Antibody variants against a phage head-tail adaptor

The target is a phage head-tail adaptor: MTQIFDPGRMTTRLVLEAPVEMPDGQGGAAVTWEAVRSLWARVEPVRVSERQEAGAESATNSHRIWIWFREDVVAGQRFRKGARLFAVKLVRDPDETQRFLVCHCEEAAA

The starting antibody Fv, with VH and VL each numbered sequentially, is: VH: QVQLVQSGAEVKKPGSSVKVSCKASGGNFSKAQIHWVRQAPGQGLEWIGRIRLGIDTINYNQKFKGRATITADKSTSTAYMELSSLRSEDTAVYYCARPKELNPYSLDYWGQGTLVTVSS VL: QIQLTQSPSSLSASVGDRVTITCSASSSVDNIYWYQQKPGKAPKAWIYYTKWLESGVPSRFSGSGSGTDYTLTISSLQPEDFATYYCQQMDDSRWTFGGGTKVEIK

Predicted starting complex, target first:
Amino acid sequence: MTQIFDPGRMTTRLVLEAPVEMPDGQGGAAVTWEAVRSLWARVEPVRVSERQEAGAESATNSHRIWIWFREDVVAGQRFRKGARLFAVKLVRDPDETQRFLVCHCEEAAA
Amino acid sequence: QVQLVQSGAEVKKPGSSVKVSCKASGGNFSKAQIHWVRQAPGQGLEWIGRIRLGIDTINYNQKFKGRATITADKSTSTAYMELSSLRSEDTAVYYCARPKELNPYSLDYWGQGTLVTVSS
Amino acid sequence: QIQLTQSPSSLSASVGDRVTITCSASSSVDNIYWYQQKPGKAPKAWIYYTKWLESGVPSRFSGSGSGTDYTLTISSLQPEDFATYYCQQMDDSRWTFGGGTKVEIK
């Protein structure tokens, strides 16, 4: 067992948000974000895997966000911590025990 | 658009098993959640369980654990629910249902239902 | 596990009446989801995130609540609204439904 998850390390309170699309009257849709629930998490930053080679507007900070197992967190949702937003890109059950999930998230640089 | 088409009605004897199919079209089945919900005559809705194909997990209502088996075949976009050791109180309409991909908190797409009658 | 208790279990009302249905949770939940079901048909998702109407749901429907106490309100009942309404939650990773409220024509 080379990786041991410690549930006592879930000390960050995050708000899970999901998109709500509403027609904007112009043939498109406006997106608002609805707070679905608050949950405890461990936010683990991941080093930026590549340098930016084009303009500065395309920087991302990757995070692994660990939560207790649940049915309802999917890619396309986001976590909020105050002004910080973590877009959920991939959700995994890393040891297939249905106890924890790892959410691979990207935070846009402010 | 997502559509769910279920197998036809079945009449079963007590102690036997039933396997209901749910063929999905539209959407991305390989990342779908498929839920099974039943409704006995004149009764309310009862959640049986779900399969979450994106992370290959299955969860059951504890009431049905040991009797219900939920599976899926990604190549045919079909989910299955098998209920064993049937009793008369298992007589119900069995639904498959699927939430929206980005809002998986309510069941937005429902199959037409499959009546399973358990009688001697 | 969280139990949902709907009240009343049934009611009779006339077209034009204001109808309120309650859903009480045994412990606090973040949101309640509502379904409409007509006889012989599958349920339809009706209200999500406590207050947002599904596409095609008339504006006479509204949802509200927080914590353990939630309501669905129909401001002026119409003939097509006679149905059974169910509340649902999933906060403890188990999906549970209320027992239903049957709205009947008087």

All structures and effects on binding described here are computed predictions, not measurements.

Q: In round 1, what does VH Y105S together with VL M90D do to the starting design?

A: The variant ranks worse, so the start remains the parent sequence. VH Tyr105, in CDR-H3, lies against target Val36 and Asp72 and hydrogen-bonds to Gln77 and the Asp72 backbone. VL Met90, in CDR-L3, also rests on target Asp72. Serine has far less reach than tyrosine, and aspartate puts a charge in place of a nonpolar chain. The variant cannot be placed reliably on the target, however, and the loss cannot be assigned to either mutation.

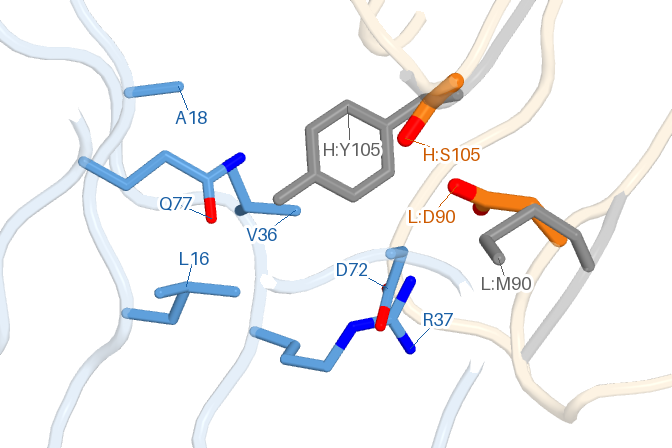
VH Y105S and VL M90D are overlaid on the parent's pose near target Val36, Arg37, Asp72 and Gln77, with old side chains gray, new ones orange and target residues blue. Each close-up shows one of several predicted models, with close polar atoms joined by dashes; the description keeps to bonds found in a majority of the models.

Q: How does VH R52E with VL N31F fare in round 2?

A: It also ranks worse and is dropped. VH Arg52, in CDR-H2, lies along target Glu71 and hydrogen-bonds to the backbone of Arg70, Glu71 and Val73. VL Asn31, in CDR-L1, bonds to the backbone of target Val36. Neither new side chain can donate a hydrogen bond, and glutamate would bring a negative charge toward target Glu71. Either could hurt, though the predicted complex is too uncertain to show it.

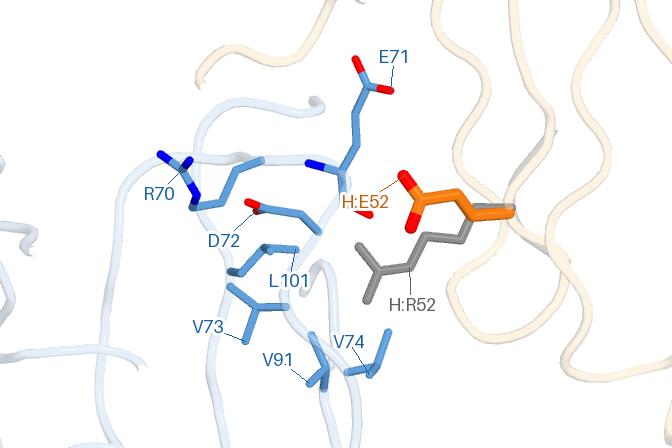
VH R52E is overlaid on the parent's pose beside target Arg70, Glu71, Asp72 and Val73.

Q: Round 3 tries VH Q33R/R52N/Y105F. What follows?

A: The design ranks better and becomes the parent sequence. In CDR-H1, VH Arg33 keeps the hydrogen bond that glutamine makes to the backbone of target Glu71. VH Asn52 gives up arginine's backbone bonds and only grazes that glutamate, while VH Thr57 gains a hydrogen bond to it. VH Phe105 still covers target Val36 and Asp72 but loses tyrosine's hydrogen bonds.

The contacts alone do not explain the gain. The arginine at VH 33 may preserve positive charge near target Glu71 as VH 52 gives it up, but no mutation is tested separately.

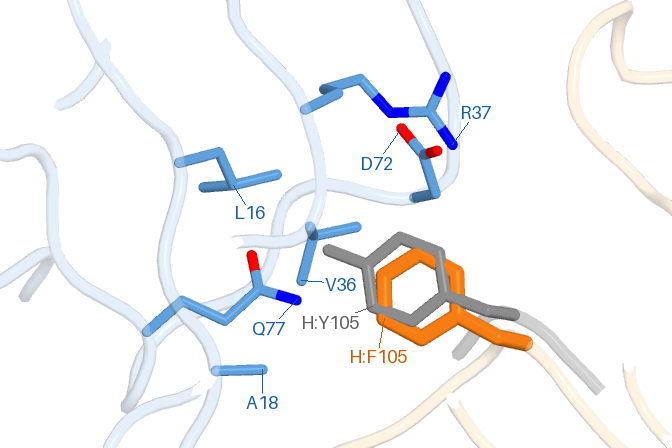
VH Y105F is shown with target Val36, Asp72 and Gln77.

Q: What happens with VH L102G/F105L in round 4?

A: This pair ranks far worse, and the parent sequence stands. In the parent, VH Leu102 sits against target Gly76, and VH Phe105 against target Val36 and Asp72. Glycine removes a side chain and makes a loop more flexible, while leucine replaces a flat ring with a smaller, branched group. No dependable binding geometry emerges, so weaker packing across CDR-H3 is only a plausible reading.

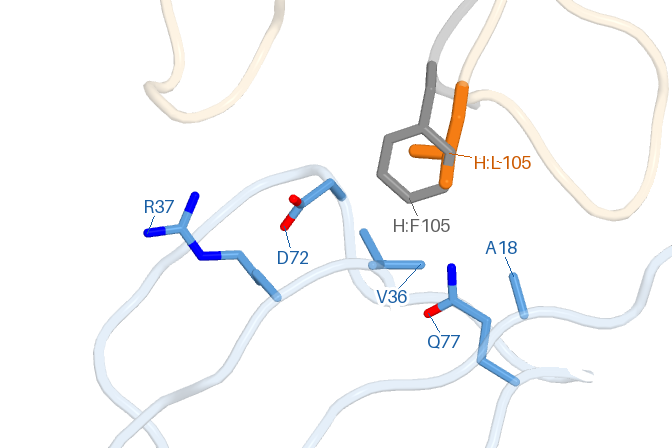
VH F105L is shown near target Val36, Arg37, Asp72 and Gln77.

Q: Where does VH I55Y/F105Y place in round 5?

A: It ranks far better, and both mutations are carried forward. In CDR-H2, VH Ile55 contacts only target Phe69, whereas tyrosine spreads across Phe69, Glu71 and Leu101. At VH 105, the restored hydroxyl again bonds to target Gln77 and the Asp72 backbone while the ring keeps its packing. Elsewhere, VH Asn52 settles against target Glu71, and VL Lys51 gains a salt bridge to target Glu34.

Both sites mix nonpolar surface with polar groups, which probably suits tyrosine, although each mutation's share of the gain is unknown.

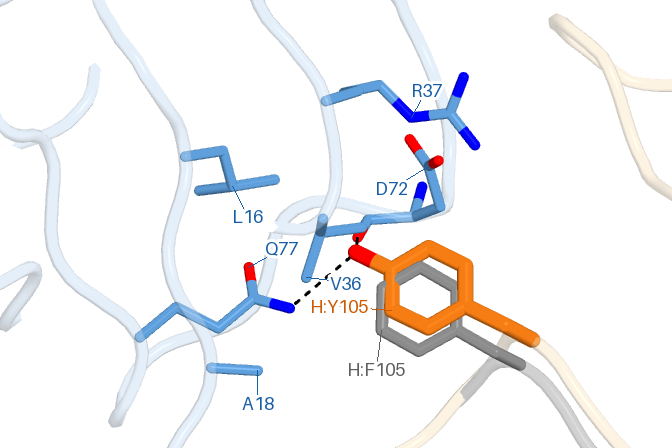
VH F105Y is shown among target Val36, Asp72 and Gln77.

Q: Round 6 combines VH Y55F/Y105N with VL N31L. How does it compare?

A: The ranking is about the same, so the parent sequence is kept. VH Phe55 covers target Phe69, Glu71 and Leu101 and also reaches Asp93. VH Asn105 loses tyrosine's packing and hydrogen bonds, merely brushing target Arg37 and Asp72. VL Leu31 trades a bond to the backbone of target Val36 for nonpolar contact with that residue. The added packing may offset the losses. In this combination, at least, the design tolerates having no ring at VH 105.

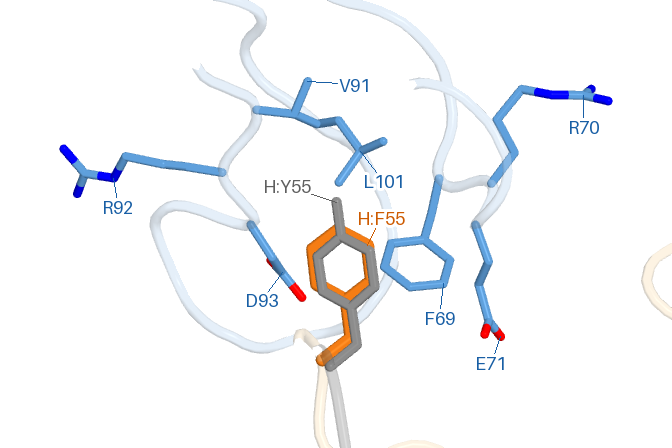
VH Y55F is shown with target Phe69, Glu71, Asp93 and Leu101.

Q: What comes of VH N52K with VL N31F/M90W in round 7?

A: The result ranks far worse and is set aside. In the parent, VH Asn52 touches target Glu71, VL Asn31 bonds to the target Val36 backbone, and VL Met90 touches target Asp72. All three replacements are larger, so crowding may outweigh any attraction between the new lysine and the target's glutamate. Without a trustworthy model of the complex, that remains an inference.

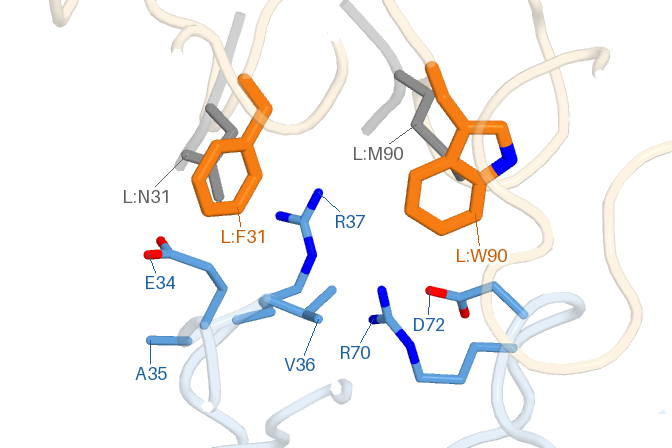
VL N31F/M90W is shown near target Val36, Arg37, Arg70 and Asp72.

Q: In round 8, how does the design respond to VH R50I/L102P with VL Y49R?

A: It ranks far worse, leaving the parent sequence in place. VH Arg50 forms a salt bridge with target Glu71, which isoleucine cannot do. VH Leu102 meets target Gly76, and proline there would constrain the loop. VL Tyr49, in CDR-L2, covers target Ala18, Val20, Glu34 and Val36, a mostly nonpolar patch that may suit arginine poorly. The variant's position on the target is uncertain, and any of the three could be responsible.

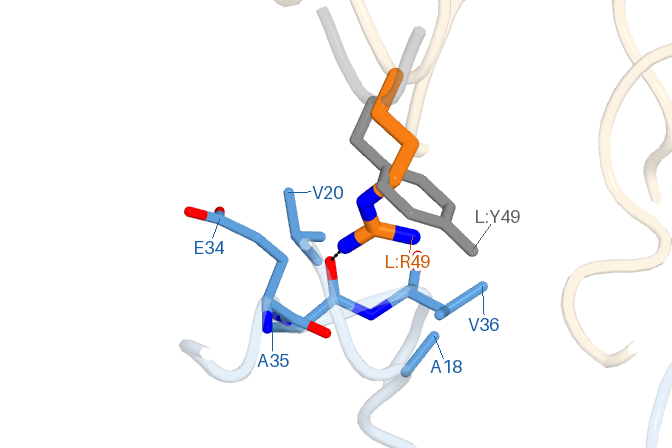
VL Y49R is shown beside target Ala18, Val20, Glu34 and Val36.

Q: Round 9 brings VL Y48G/M90S. What is the effect?

A: The pair ranks better and gives the new parent sequence. VL Tyr48, a framework residue, leans on target Val20, while glycine makes no lasting contact. VL Ser90 gives up methionine's packing against target Asp72 and bonds through its own backbone to target Arg37.

Other contacts shift too. The VH Leu102 backbone gains a bond to target Gln77, and VH Asn103 gains one to the target Pro19 backbone. Meanwhile, VH Thr57 loses its packing with target Gln98, VL Asp30 its salt bridge to target Arg37, and VL Trp52 its hydrogen bond to target Glu34. The smaller side chains may let the antibody settle differently, to the benefit of CDR-H3.

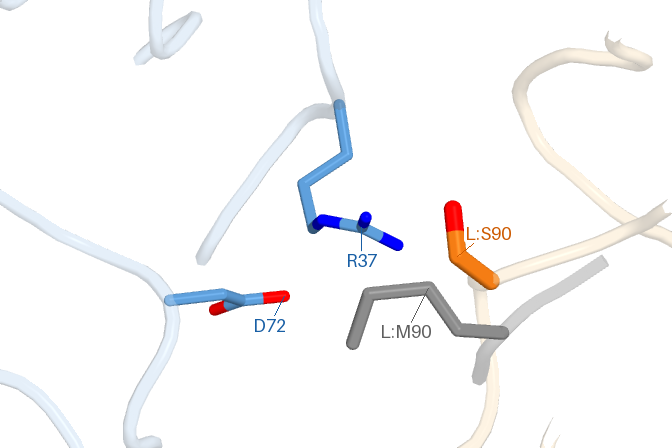
VL M90S is shown with target Arg37 and Asp72.

Q: How does VH R50H/P104T do in round 10?

A: It ranks far worse, and neither mutation is kept. VH His50 makes a hydrogen bond to target Glu71 where arginine makes a salt bridge. VH Thr104 retains proline's contact with target Asp72 and adds a bond to its backbone. VH Tyr55 also gains a bond to the target Val73 backbone, and VL Asp30 regains its bridge to target Arg37.

Added contacts evidently do not guarantee a better design. Losing arginine's charge, or proline's stiffening of CDR-H3, may cost more than they return.

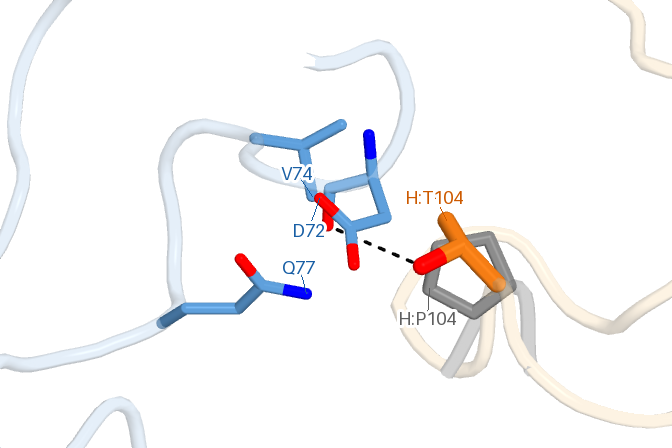
VH P104T is shown next to target Asp72, Val74 and Gln77.

Q: Round 11 makes the single mutation VL S90D. Where does it rank?

A: It ranks better and joins the parent sequence. Serine's backbone hydrogen bond to target Arg37 gives way to a salt bridge from aspartate. VL Asp30 also pairs with that arginine again, and the VH Tyr55 backbone gains a bond to target Gln98.

The new carboxylate lies close to target Asp72, but the attraction appears to outweigh that repulsion. The same aspartate is present in round 1, which suggests that the loss there comes from the accompanying VH Y105S or from the different surrounding sequence.

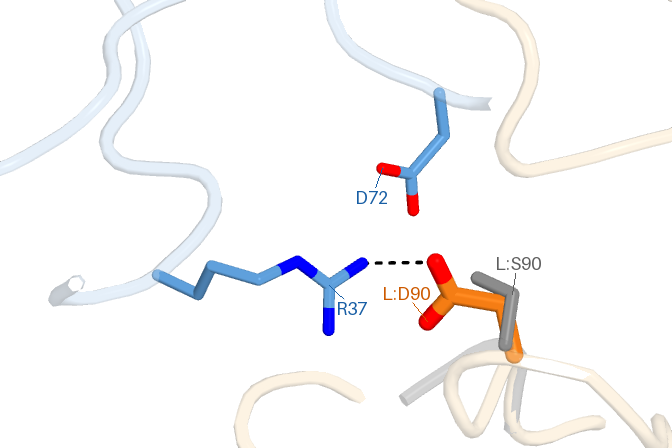
VL S90D is shown with target Arg37 and Asp72.

Q: What does VL D92N do in round 12?

A: The variant ranks far worse, so aspartate stays. VL Asp92, in CDR-L3, lies against target Arg70 and forms a salt bridge with it, despite sitting near the like charge of target Asp72. Asparagine is nearly the same size but neutral, and with it the prediction finds no convincing placement. Because this mutation comes alone, it points to the negative charge as the important feature.

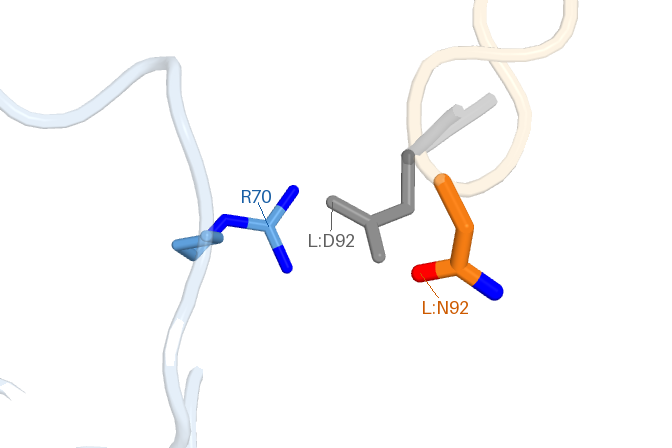
VL D92N is overlaid on the parent's pose beside target Arg70.

Q: And VH D56G, in round 13?

A: The ranking hardly moves, and the parent sequence is retained. Neither aspartate nor glycine at this CDR-H2 position keeps up a contact with the target. Its neighbours VH Tyr55 and Thr57 both do, so a residue can lie between interface positions and apparently contribute little.

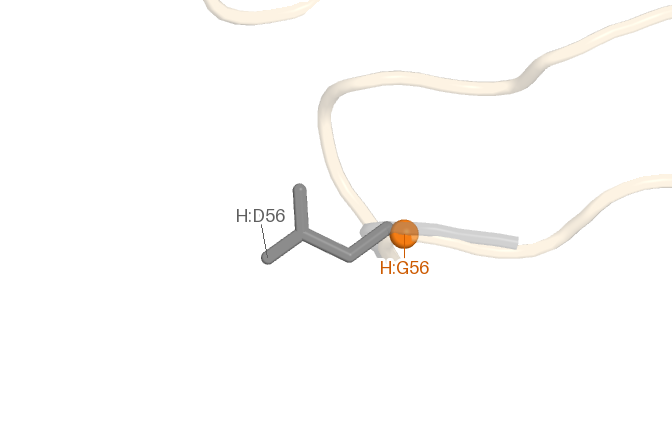
VH D56G is shown with no target residue close enough to draw.

Q: Round 14 tests VH R33K. How does it turn out?

A: It ranks about level with the parent sequence, which keeps arginine. Lysine makes the same hydrogen bond to the backbone of target Glu71, and VH Asn52 picks up a bond to that glutamate. Either long, positively charged donor seems adequate here.

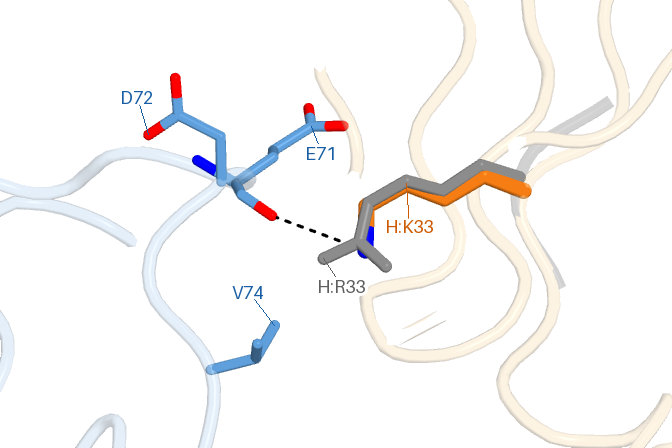
VH R33K is shown near target Glu71, Asp72 and Val74.

Q: What results from VL W52R/D90S in round 15?

A: The rank is essentially unchanged, and the pair is not adopted. In CDR-L2, VL Arg52 lies against target Val20 and Glu34, as tryptophan does. VL Ser90 exchanges the salt bridge to target Arg37 for a backbone hydrogen bond and removes a like charge near target Asp72.

New hydrogen bonds link VH Asn52, VH Tyr55 and VL Asp91 to the target loop from Arg70 to Val73. Against that, VH Tyr55 loses its bond to target Gln98, and VL Tyr49 slips off target Ala18 and Val20. These changes may roughly cancel.

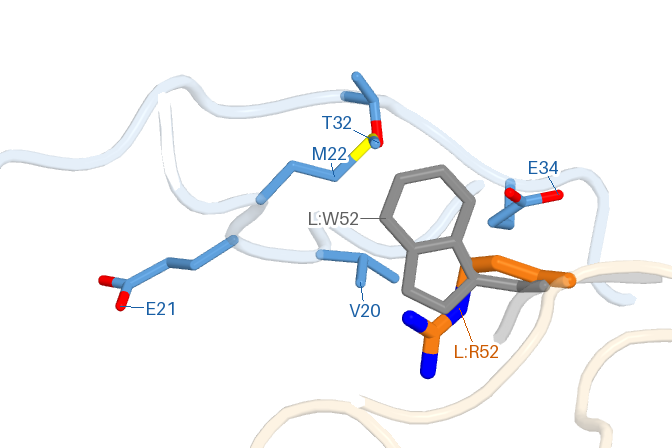
VL W52R is shown beside target Val20, Met22 and Glu34.

Q: In round 16, how does VH E101Q/L102F with VL Y49W compare?

A: It ranks worse, and the parent sequence holds. VH Glu101 only skims target Val74, and glutamine has no stable contact. VH Phe102 keeps leucine's contacts with target Pro19, Gly76 and Gln77 and adds Ala75. VL Trp49 covers the same target residues as tyrosine. The salt bridge from VL Lys51 to target Glu34 disappears, which may contribute, but the contacts do not single out a cause.

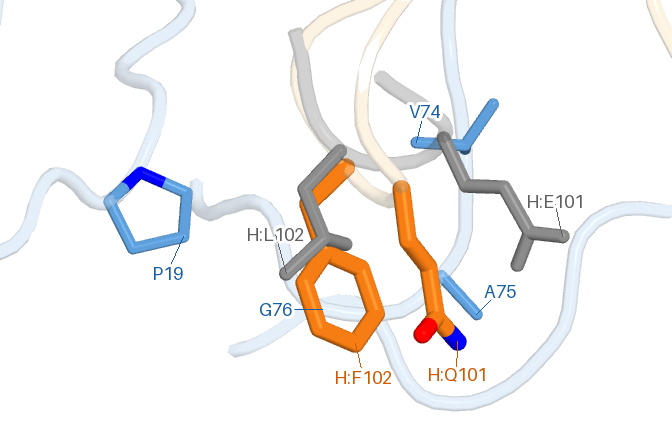
VH E101Q/L102F is shown with target Pro19, Val74, Ala75 and Gly76.

The best design overall is the parent sequence from round 11, which carries VH Q33R/R52N/I55Y and VL Y48G/M90D relative to the start. It ranks far better than the start and has a confidently predicted interface.

Its sequence is: VH: QVQLVQSGAEVKKPGSSVKVSCKASGGNFSKARIHWVRQAPGQGLEWIGRINLGYDTINYNQKFKGRATITADKSTSTAYMELSSLRSEDTAVYYCARPKELNPYSLDYWGQGTLVTVSS VL: QIQLTQSPSSLSASVGDRVTITCSASSSVDNIYWYQQKPGKAPKAWIGYTKWLESGVPSRFSGSGSGTDYTLTISSLQPEDFATYYCQQDDDSRWTFGGGTKVEIK

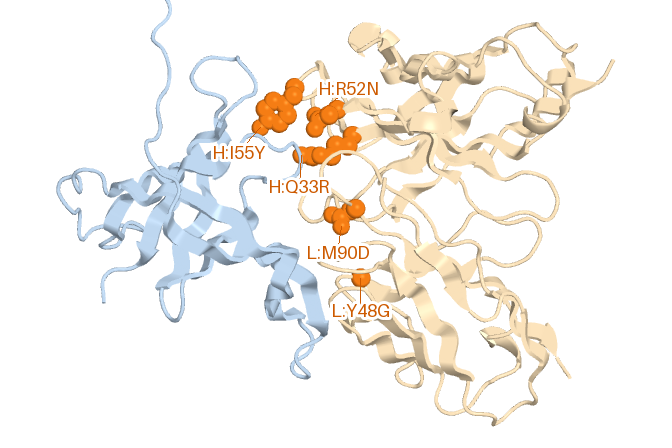
The whole final complex is shown with the target pale blue, the binder pale orange and the side chains that differ from the start as orange spheres.

Against this target, the predictions favor matching its exposed charges. Target Glu71 is met by arginine at VH 50, arginine or lysine at VH 33, and hydrogen bonds from VH Thr57 and Asn59. Target Arg37 pairs with aspartates at VL 30 and 90, and target Arg70 with aspartate at VL 92. Single mutations support the charges at VL 90 and especially VL 92, even with target Asp72 nearby.

Around these charges, the predictions favor an aromatic ring at VH 55 over target Phe69 and Leu101, tyrosine at VL 49 over target Val20 and Val36, and a CDR-H3 that keeps VH Leu102 and Pro104. Tyrosine at VH 105 supplies both packing and hydrogen bonds, though some combinations tolerate its replacement.

The clearest thing to avoid is neutralizing VL 92. On the weaker evidence of combined mutations, the predictions also disfavor removing the charge at VH 50, putting glycine or proline at VH 102, and placing bulky aromatics at VL 31 and 90.